Reshaping a minibinder against a DUF2461 protein

The target is a DUF2461 domain-containing protein from Phenylobacterium sp.: MTTARFAGFPPEAMRFLGELKANNDRDWFTAHRGVYDTAIRAPAEAFVAVALPEIEALAQGPVSAKIFRIHRDVRFSKDKSPYNAHLHIGFALEPRPGEGRAPRCGFYFGLEPERLHLGAGMFEFDGEALDRYRAAVADEAEGGALGKLIEGLARDGCRLNDPQLKRTPAPYAPDHPRGDLLRRKGLAAWREITDRSLIESHALFDETLAAFRRLASLNAWIASALDA

The starting design is an 88-residue minibinder: MRRADISDEEVEEIREILREMLEDEDEYEKYLVLRAFDAFIDYVRGNLEPFDEEYLRLYFGDEPREELEDYFEGFEEYLIEKGYISYD

Co-folded model of the target and the binder:
Amino acid sequence: MTTARFAGFPPEAMRFLGELKANNDRDWFTAHRGVYDTAIRAPAEAFVAVALPEIEALAQGPVSAKIFRIHRDVRFSKDKSPYNAHLHIGFALEPRPGEGRAPRCGFYFGLEPERLHLGAGMFEFDGEALDRYRAAVADEAEGGALGKLIEGLARDGCRLNDPQLKRTPAPYAPDHPRGDLLRRKGLAAWREITDRSLIESHALFDETLAAFRRLASLNAWIASALDA
Amino acid sequence: MRRADISDEEVEEIREILREMLEDEDEYEKYLVLRAFDAFIDYVRGNLEPFDEEYLRLYFGDEPREELEDYFEGFEEYLIEKGYISYD
Repeated sequence: MTTARFAGFPPEAMRFLGELKANNDRDWFTAHRGVYDTAIRAPAEAFVAVALPEIEALAQGPVSAKIFRIHRDVRFSKDKSPYNAHLHIGFALEPRPGEGRAPRCGFYFGLEPERLHLGAGMFEFDGEALDRYRAAVADEAEGGALGKLIEGLARDGCRLNDPQLKRTPAPYAPDHPRGDLLRRKGLAAWREITDRSLIESHALFDETLAAFRRLASLNAWIASALDA
Repeated sequence: MRRADISDEEVEEIREILREMLEDEDEYEKYLVLRAFDAFIDYVRGNLEPFDEEYLRLYFGDEPREELEDYFEGFEEYLIEKGYISYD
């Protein structure tokens, strides 16, 4: 069995994404499909092959990976450009044996024309999950632990998603001490890398795993909060 | 534009429909569409607040406001087609 290797993304990767953004049509993409295959798709597949076992070890459980399609969903946009000018990869944490349903926490890898985004968390809590999230935020011990976790992520250069609500939701007090966290309907954090030489080098792999390792505490907090 | 005619219950109903339509999309795209919808509703209600500018730059790059406006126009067309809003 040939061991997969990942040496970063070639310079053509970010250049292709930028040019695709500027020339987003079928004829252009078809004419440059070879660059997509060699500079985007193949490195992404190599990254997943090498990273997945490491991410499973980090998560201490099963993980599924998905390289998201290049075709853009245009149903809700006036802009009907057919392609995503980015590479997105998701690593979803799967239920452990005997745990039944698990939250859809994950790790996220997003290559854009001029930057790389590395993230973790859960972008949208639905129904019961949202209620459990809010109960955990309101709990003094669990909410306090989240506050400290967020401060640590900020010191490490990670940013938390912005709140979706303008006001603290009922039934919580308008001036709740953790009202900013209660105004969120999802909890995710990310780190941005703009150093092109890093993105284009073999060092990217270790840097990505280091970032995921720091972000893993967010996934752990979410899993514990939603399990209660 | 039907100001204040769309209720919080109607907004949540539409939001749920969007979630169902997006069930197969990546989490980045789901987040973008749902956040853009929330911002659009604020706009229709006369409460224009900045949509997460850092996320917009993260996703759209250099011209995030212009690309967000494309989503506003798309939502407007969708909601009119489905009968949730009207201008006449």

Every structure and outcome here is computed; nothing comes from a binding experiment.

What does K30D+D52T do to the starting design, our first parent? Neither binder residue, K30 in helix 2 or D52 in a loop, touches the target consistently.

Result: The design ranks far worse and cannot be placed reliably on the target. Direct contacts do not explain the drop.

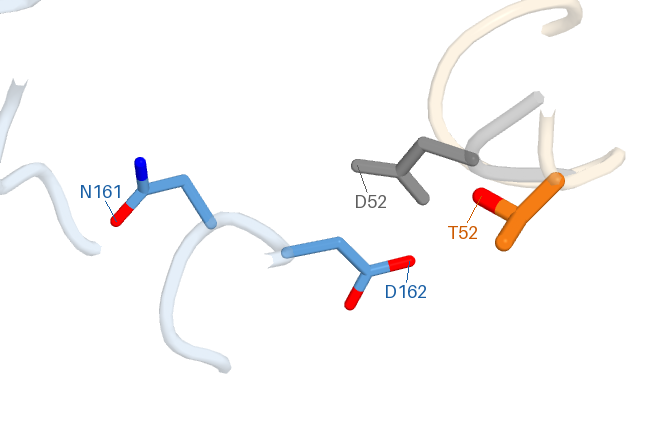
D52T, overlaid on the parent's pose near target N161 and D162, with the old side chain gray, the new one orange and target residues blue. Here and below, any dashes link polar atoms that lie close in one sampled model; a bond that most other predictions lack is treated as absent in the text.

How does L22K+D52E fare? Binder L22, in helix 1, grazes target D73, R75 and F76, while D52 has no regular partner.

Result: Predicted binding is reduced, and the pose becomes uncertain. Lysine may sit badly near the target's positive R75, though D52E could also contribute.

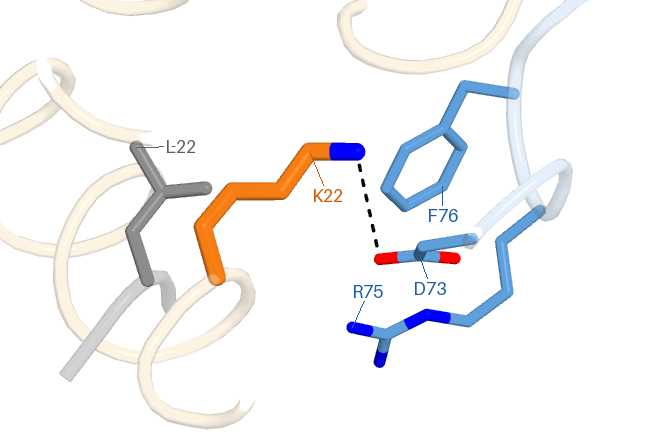
L22K beside target D73, R75 and F76.

What about Y28F+L58Y? Binder Y28, in helix 2, rests against target Y108; L58, in helix 3, makes no lasting contact.

Result: This is a poorer predicted binder, with no dependable placement. Either the lost hydroxyl at 28 or the added bulk at 58 could be responsible.

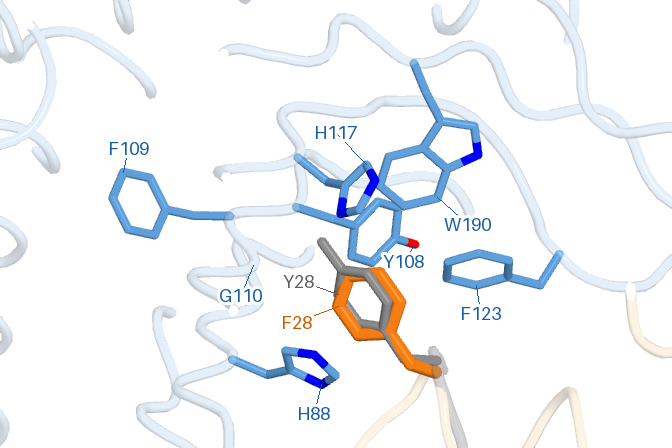
Y28F among target residues including H88, Y108, F123 and W190.

What follows from L18V+Y71P? Binder L18 in helix 1 and Y71 in helix 4 both meet target F76, and Y71 also touches target S77.

Result: The variant ranks worse and finds no clear pose. Proline tends to break helices and valine has less reach than leucine, so either may loosen the fit around target F76.

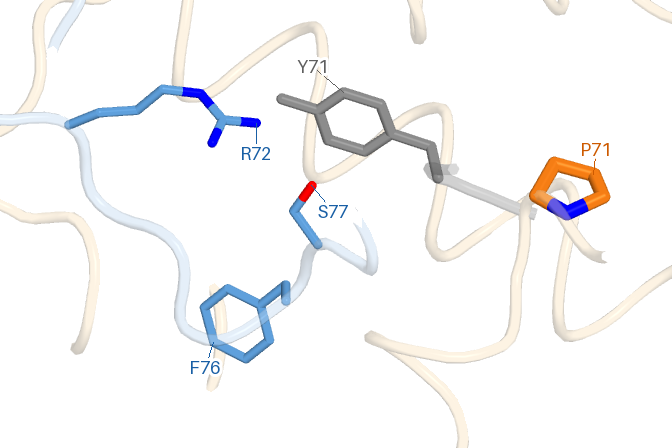
Y71P with target R72, F76 and S77.

Where does E27P+L56E lead? Binder E27 begins helix 2 and lies against target F123, while L56 in helix 3 has no stable contact.

Result: The modelled interface improves, and this becomes the parent. P27 touches target F68 and Y108 as well as F123, while E56 gains no partner. Proline is often comfortable at the start of a helix, and its nonpolar ring plausibly suits this aromatic patch, though the step does not separate the two changes.

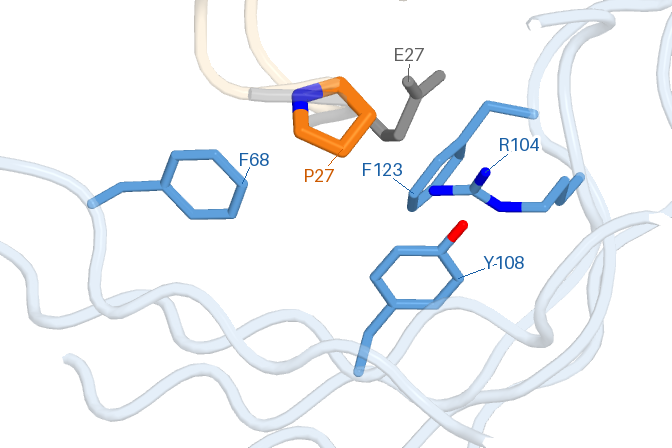
E27P with target F68, R104, Y108 and F123.

What is the effect of M21W+Y71F? Binder M21, in helix 1, leans on target R75 and F76 and hydrogen-bonds to R75 through its backbone. Binder Y71 meets target F76 and S77.

Result: Predicted binding is sharply reduced, leaving the pose unresolved. Tryptophan may crowd the target loop, or the tyrosine hydroxyl may matter.

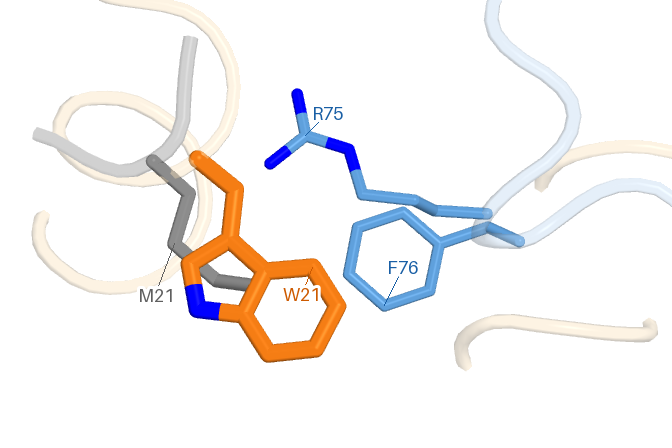
M21W beside target R75 and F76.

How does Y28V+G74S compare? In this parent, binder Y28 contacts target H88 and F123, and G74 in helix 4 just brushes target F76.

Result: It ranks far worse, without a trustworthy pose. Valine is a weak helix former and serine adds a side chain where space may be tight; either could be the cause.

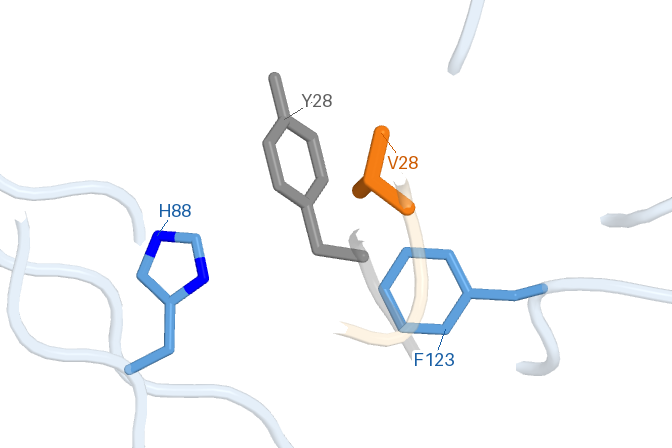
Y28V beside target H88 and F123.

And G74M alone? This puts a long side chain where the binder's glycine skims target F76.

Result: The change is computed to be strongly unfavorable, and no convincing pose remains. Together with the previous step, this suggests that position 74 has little room for a side chain.

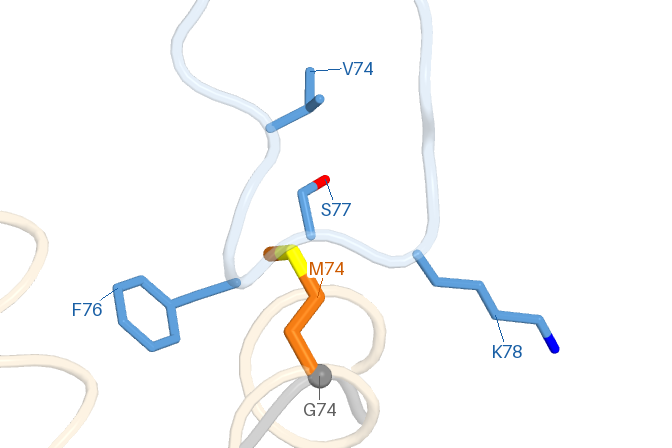
G74M, overlaid on the parent's pose, with target V74, F76, S77 and K78.

What happens with R19N+D70Y? Binder R19, in helix 1, forms a salt bridge with target E124 and touches D126. Binder D70, in helix 4, hydrogen-bonds to target S77 and the backbone of K78 and D79.

Result: The modelled interface deteriorates. N19 loses hold of the target, and Y70 merely rests against target K78. The pose shifts, and a new salt bridge from binder D24 to target K66 apparently cannot make up for the lost polar contacts.

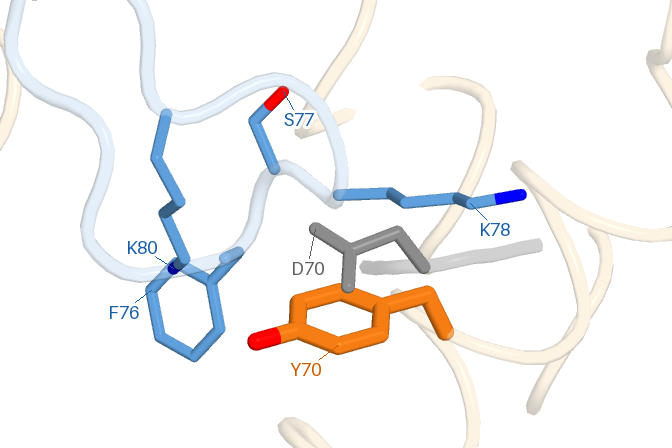
D70Y, with the parent overlaid on the new pose, near target F76, S77, K78 and K80.

What does Y28E do by itself? It swaps the binder ring lying against target H88 and F123 for an acidic side chain.

Result: Predicted binding is essentially unchanged, and the parent stays. E28 only grazes those residues, but in a shifted pose binder D24 pairs with target K66 and binder D26 hydrogen-bonds to target H86. These gains may offset losses here and elsewhere, so a ring at 28 seems dispensable.

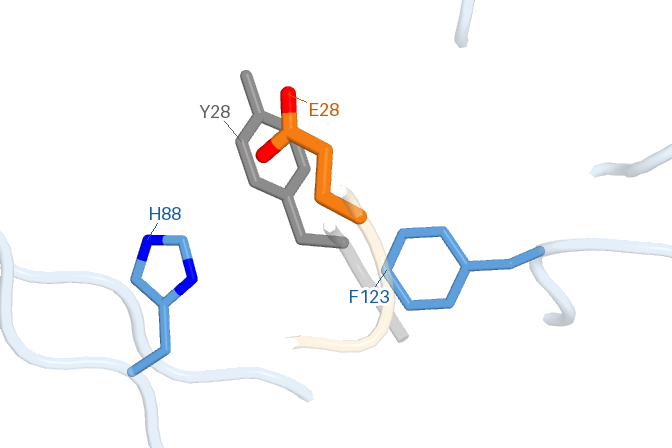
Y28E beside target H88 and F123.

How about Y31K, a turn further along helix 2? Binder Y31 sits against target F123.

Result: The design ranks about the same and is not kept. K31 makes only glancing contact with target F123, suggesting that this ring contributes modestly.

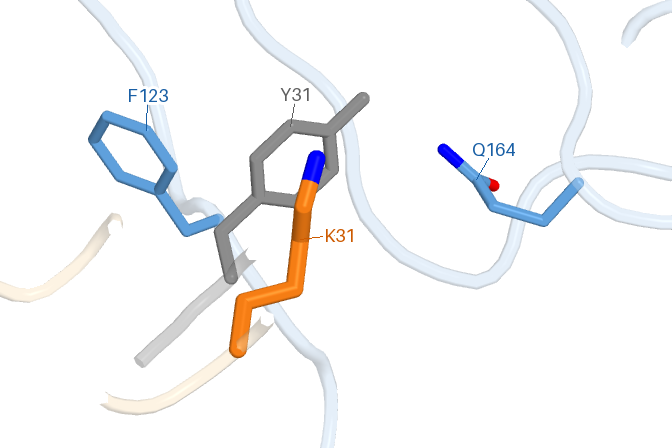
Y31K with target F123 and Q164.

What comes of D26T+Y71F? Binder D26, in the loop before helix 2, touches target F68 and hydrogen-bonds to target H88. Binder Y71 still meets target F76 and S77.

Result: This is a much poorer predicted binder, of uncertain placement. Losing the aspartate's hydrogen bond could explain it, but Y71F has now appeared in two large drops and is also suspect.

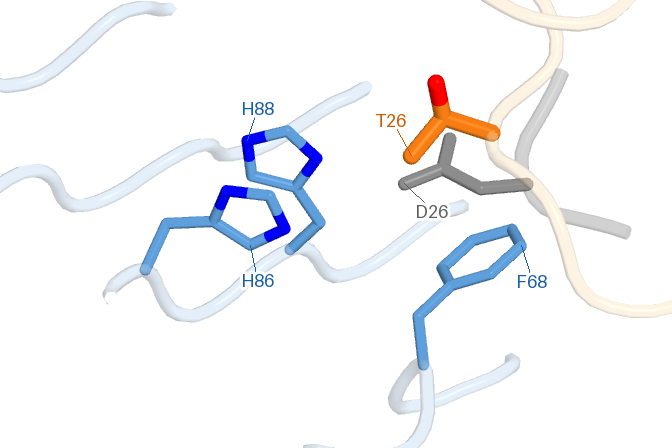
D26T with target F68, H86 and H88.

What does R35F+F60S bring? In this parent, neither binder R35 in helix 2 nor F60 in the loop after helix 3 holds a consistent target contact.

Result: Predicted binding is improved, and both changes carry forward. F35 lies against target Q164. S60 hydrogen-bonds to the target backbone at P163, Q164 and L165 and touches K166, whose backbone also pairs with that of binder L58. A small polar residue may let the two loops approach, though the credit cannot be divided between the changes.

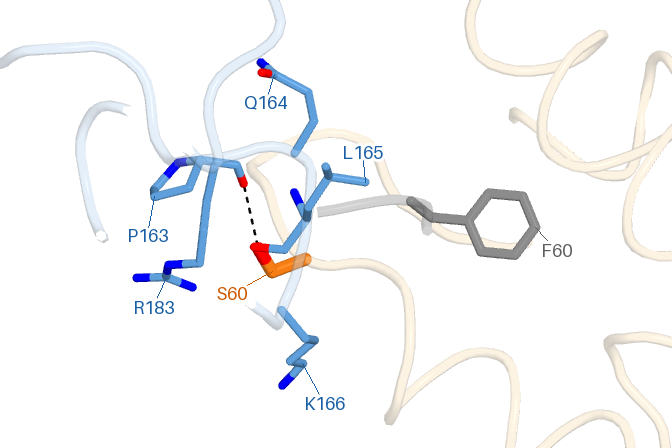
F60S, with the parent overlaid on the new pose, near target P163, Q164, L165, K166 and R183.

How does F75Q play out? Binder F75, in helix 4, is among the side chains surrounding target F76.

Result: The change is computed to be favorable and joins the parent. Q75 hardly reaches target F76, but binder L22 now meets that ring, binder Y28 reaches target W190, and binder F35 touches target D162, while binder Y31 loses some contacts. The local contact does not explain the gain; a small resettling of the interface might.

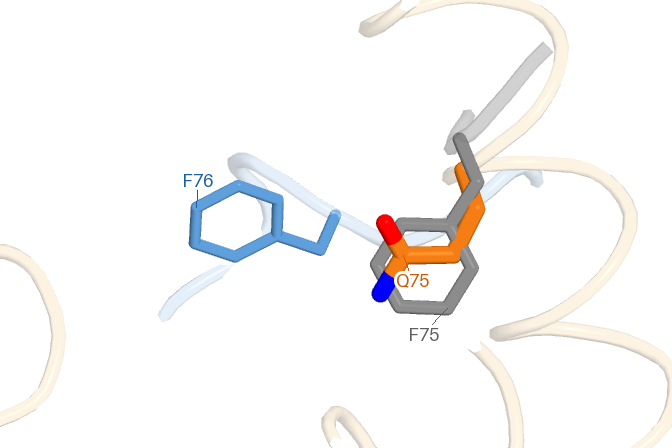
F75Q beside target F76, with the parent overlaid on the new pose.

What if E23D shortens an acidic side chain in helix 1? Binder E23 forms a salt bridge with target R101.

Result: The ranking holds about level, and the parent is retained. D23 has no persistent partner, so that bridge probably adds little.

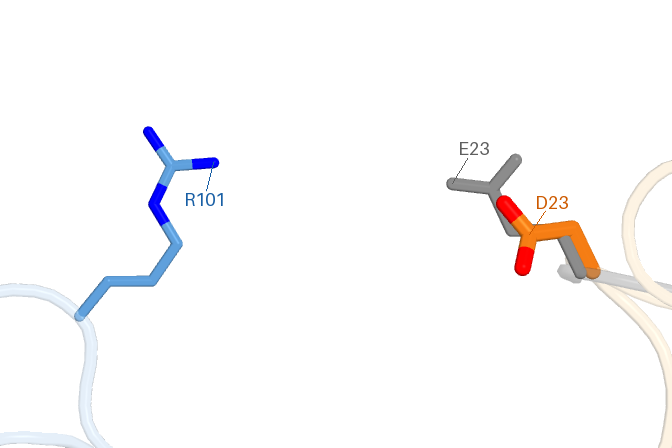
E23D near target R101.

What happens under Y31A+E63R? Binder Y31 contacts target F123, and binder loop residue E63 hydrogen-bonds to the backbone of target D162, despite their like charges.

Result: The modelled interface deteriorates badly, and the binder has no well-defined position. Since lysine is tolerated at 31, suspicion falls on E63R, although alanine removes much more of the side chain than lysine does.

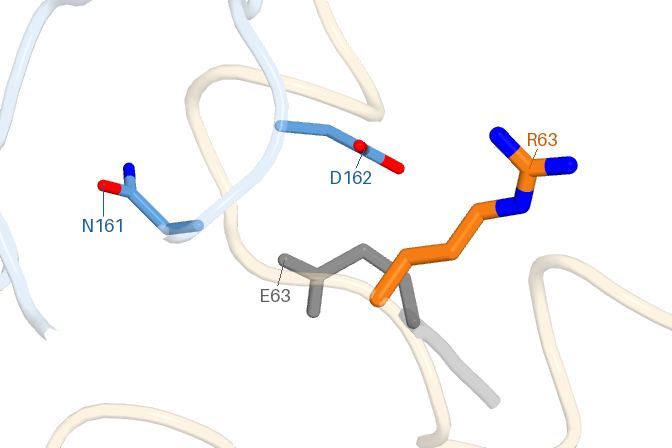
E63R, overlaid on the parent's pose, near target N161 and D162.

Where does E23Y+D26M take the design? Binder E23 pairs with target R101, while binder D26 touches target F68 and hydrogen-bonds to target H88.

Result: It ranks far worse. The backbone of Y23 hydrogen-bonds to target K66, and M26 contacts target F68, H88 and Y108 but lacks the aspartate's hydrogen bond. Because E23D gives up the R101 bridge at little cost, the loss of D26 is a likelier cause, though tyrosine's bulk at 23 may also hurt.

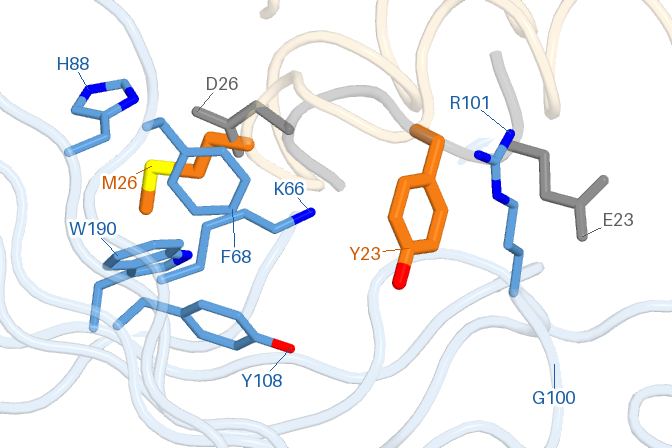
E23Y+D26M among target residues including K66, F68, H88, R101 and Y108.

The best design overall carries E27P+R35F+L56E+F60S+F75Q, ranks far better than the start and has a confidently predicted interface: MRRADISDEEVEEIREILREMLEDEDPYEKYLVLFAFDAFIDYVRGNLEPFDEEYERLYSGDEPREELEDYFEGQEEYLIEKGYISYD

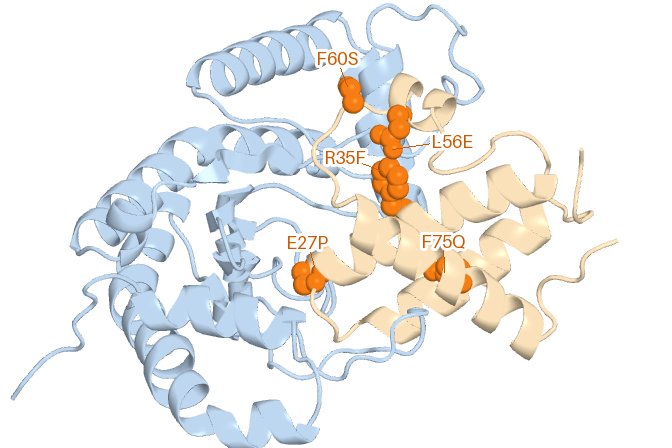
The final complex, with the target pale blue, the binder pale orange and side chains that differ from the start as orange spheres.

The predictions favor a binder that surrounds target F76 with nonpolar and aromatic side chains, here L18, M21, L22, V33, Y71 and Y78, with glycine at 74 and glutamine preferred to phenylalanine at 75. The target's patch of F68, H88, F123 and W190 is met by binder P27, Y28 and Y31, with D26 supplying a hydrogen bond. Each of those two tyrosines can give way to at least one long charged residue.

Along target D162 to K166, the models favor binder F35 together with S60, although in the final complex the loop's contacts come from neighbors such as Y59, G61 and E63. Polar anchors complete the interface: binder R15 and R19 pair with target E124, and binder D70 hydrogen-bonds to the target loop from S77 to D79.

The clearest thing to avoid is bulk at binder position 74. Designs that replace binder D26, Y71, E63 or the R19 and D70 pair also rank worse, but always with two changes at once, so keeping those residues is a sensible default and not an established requirement.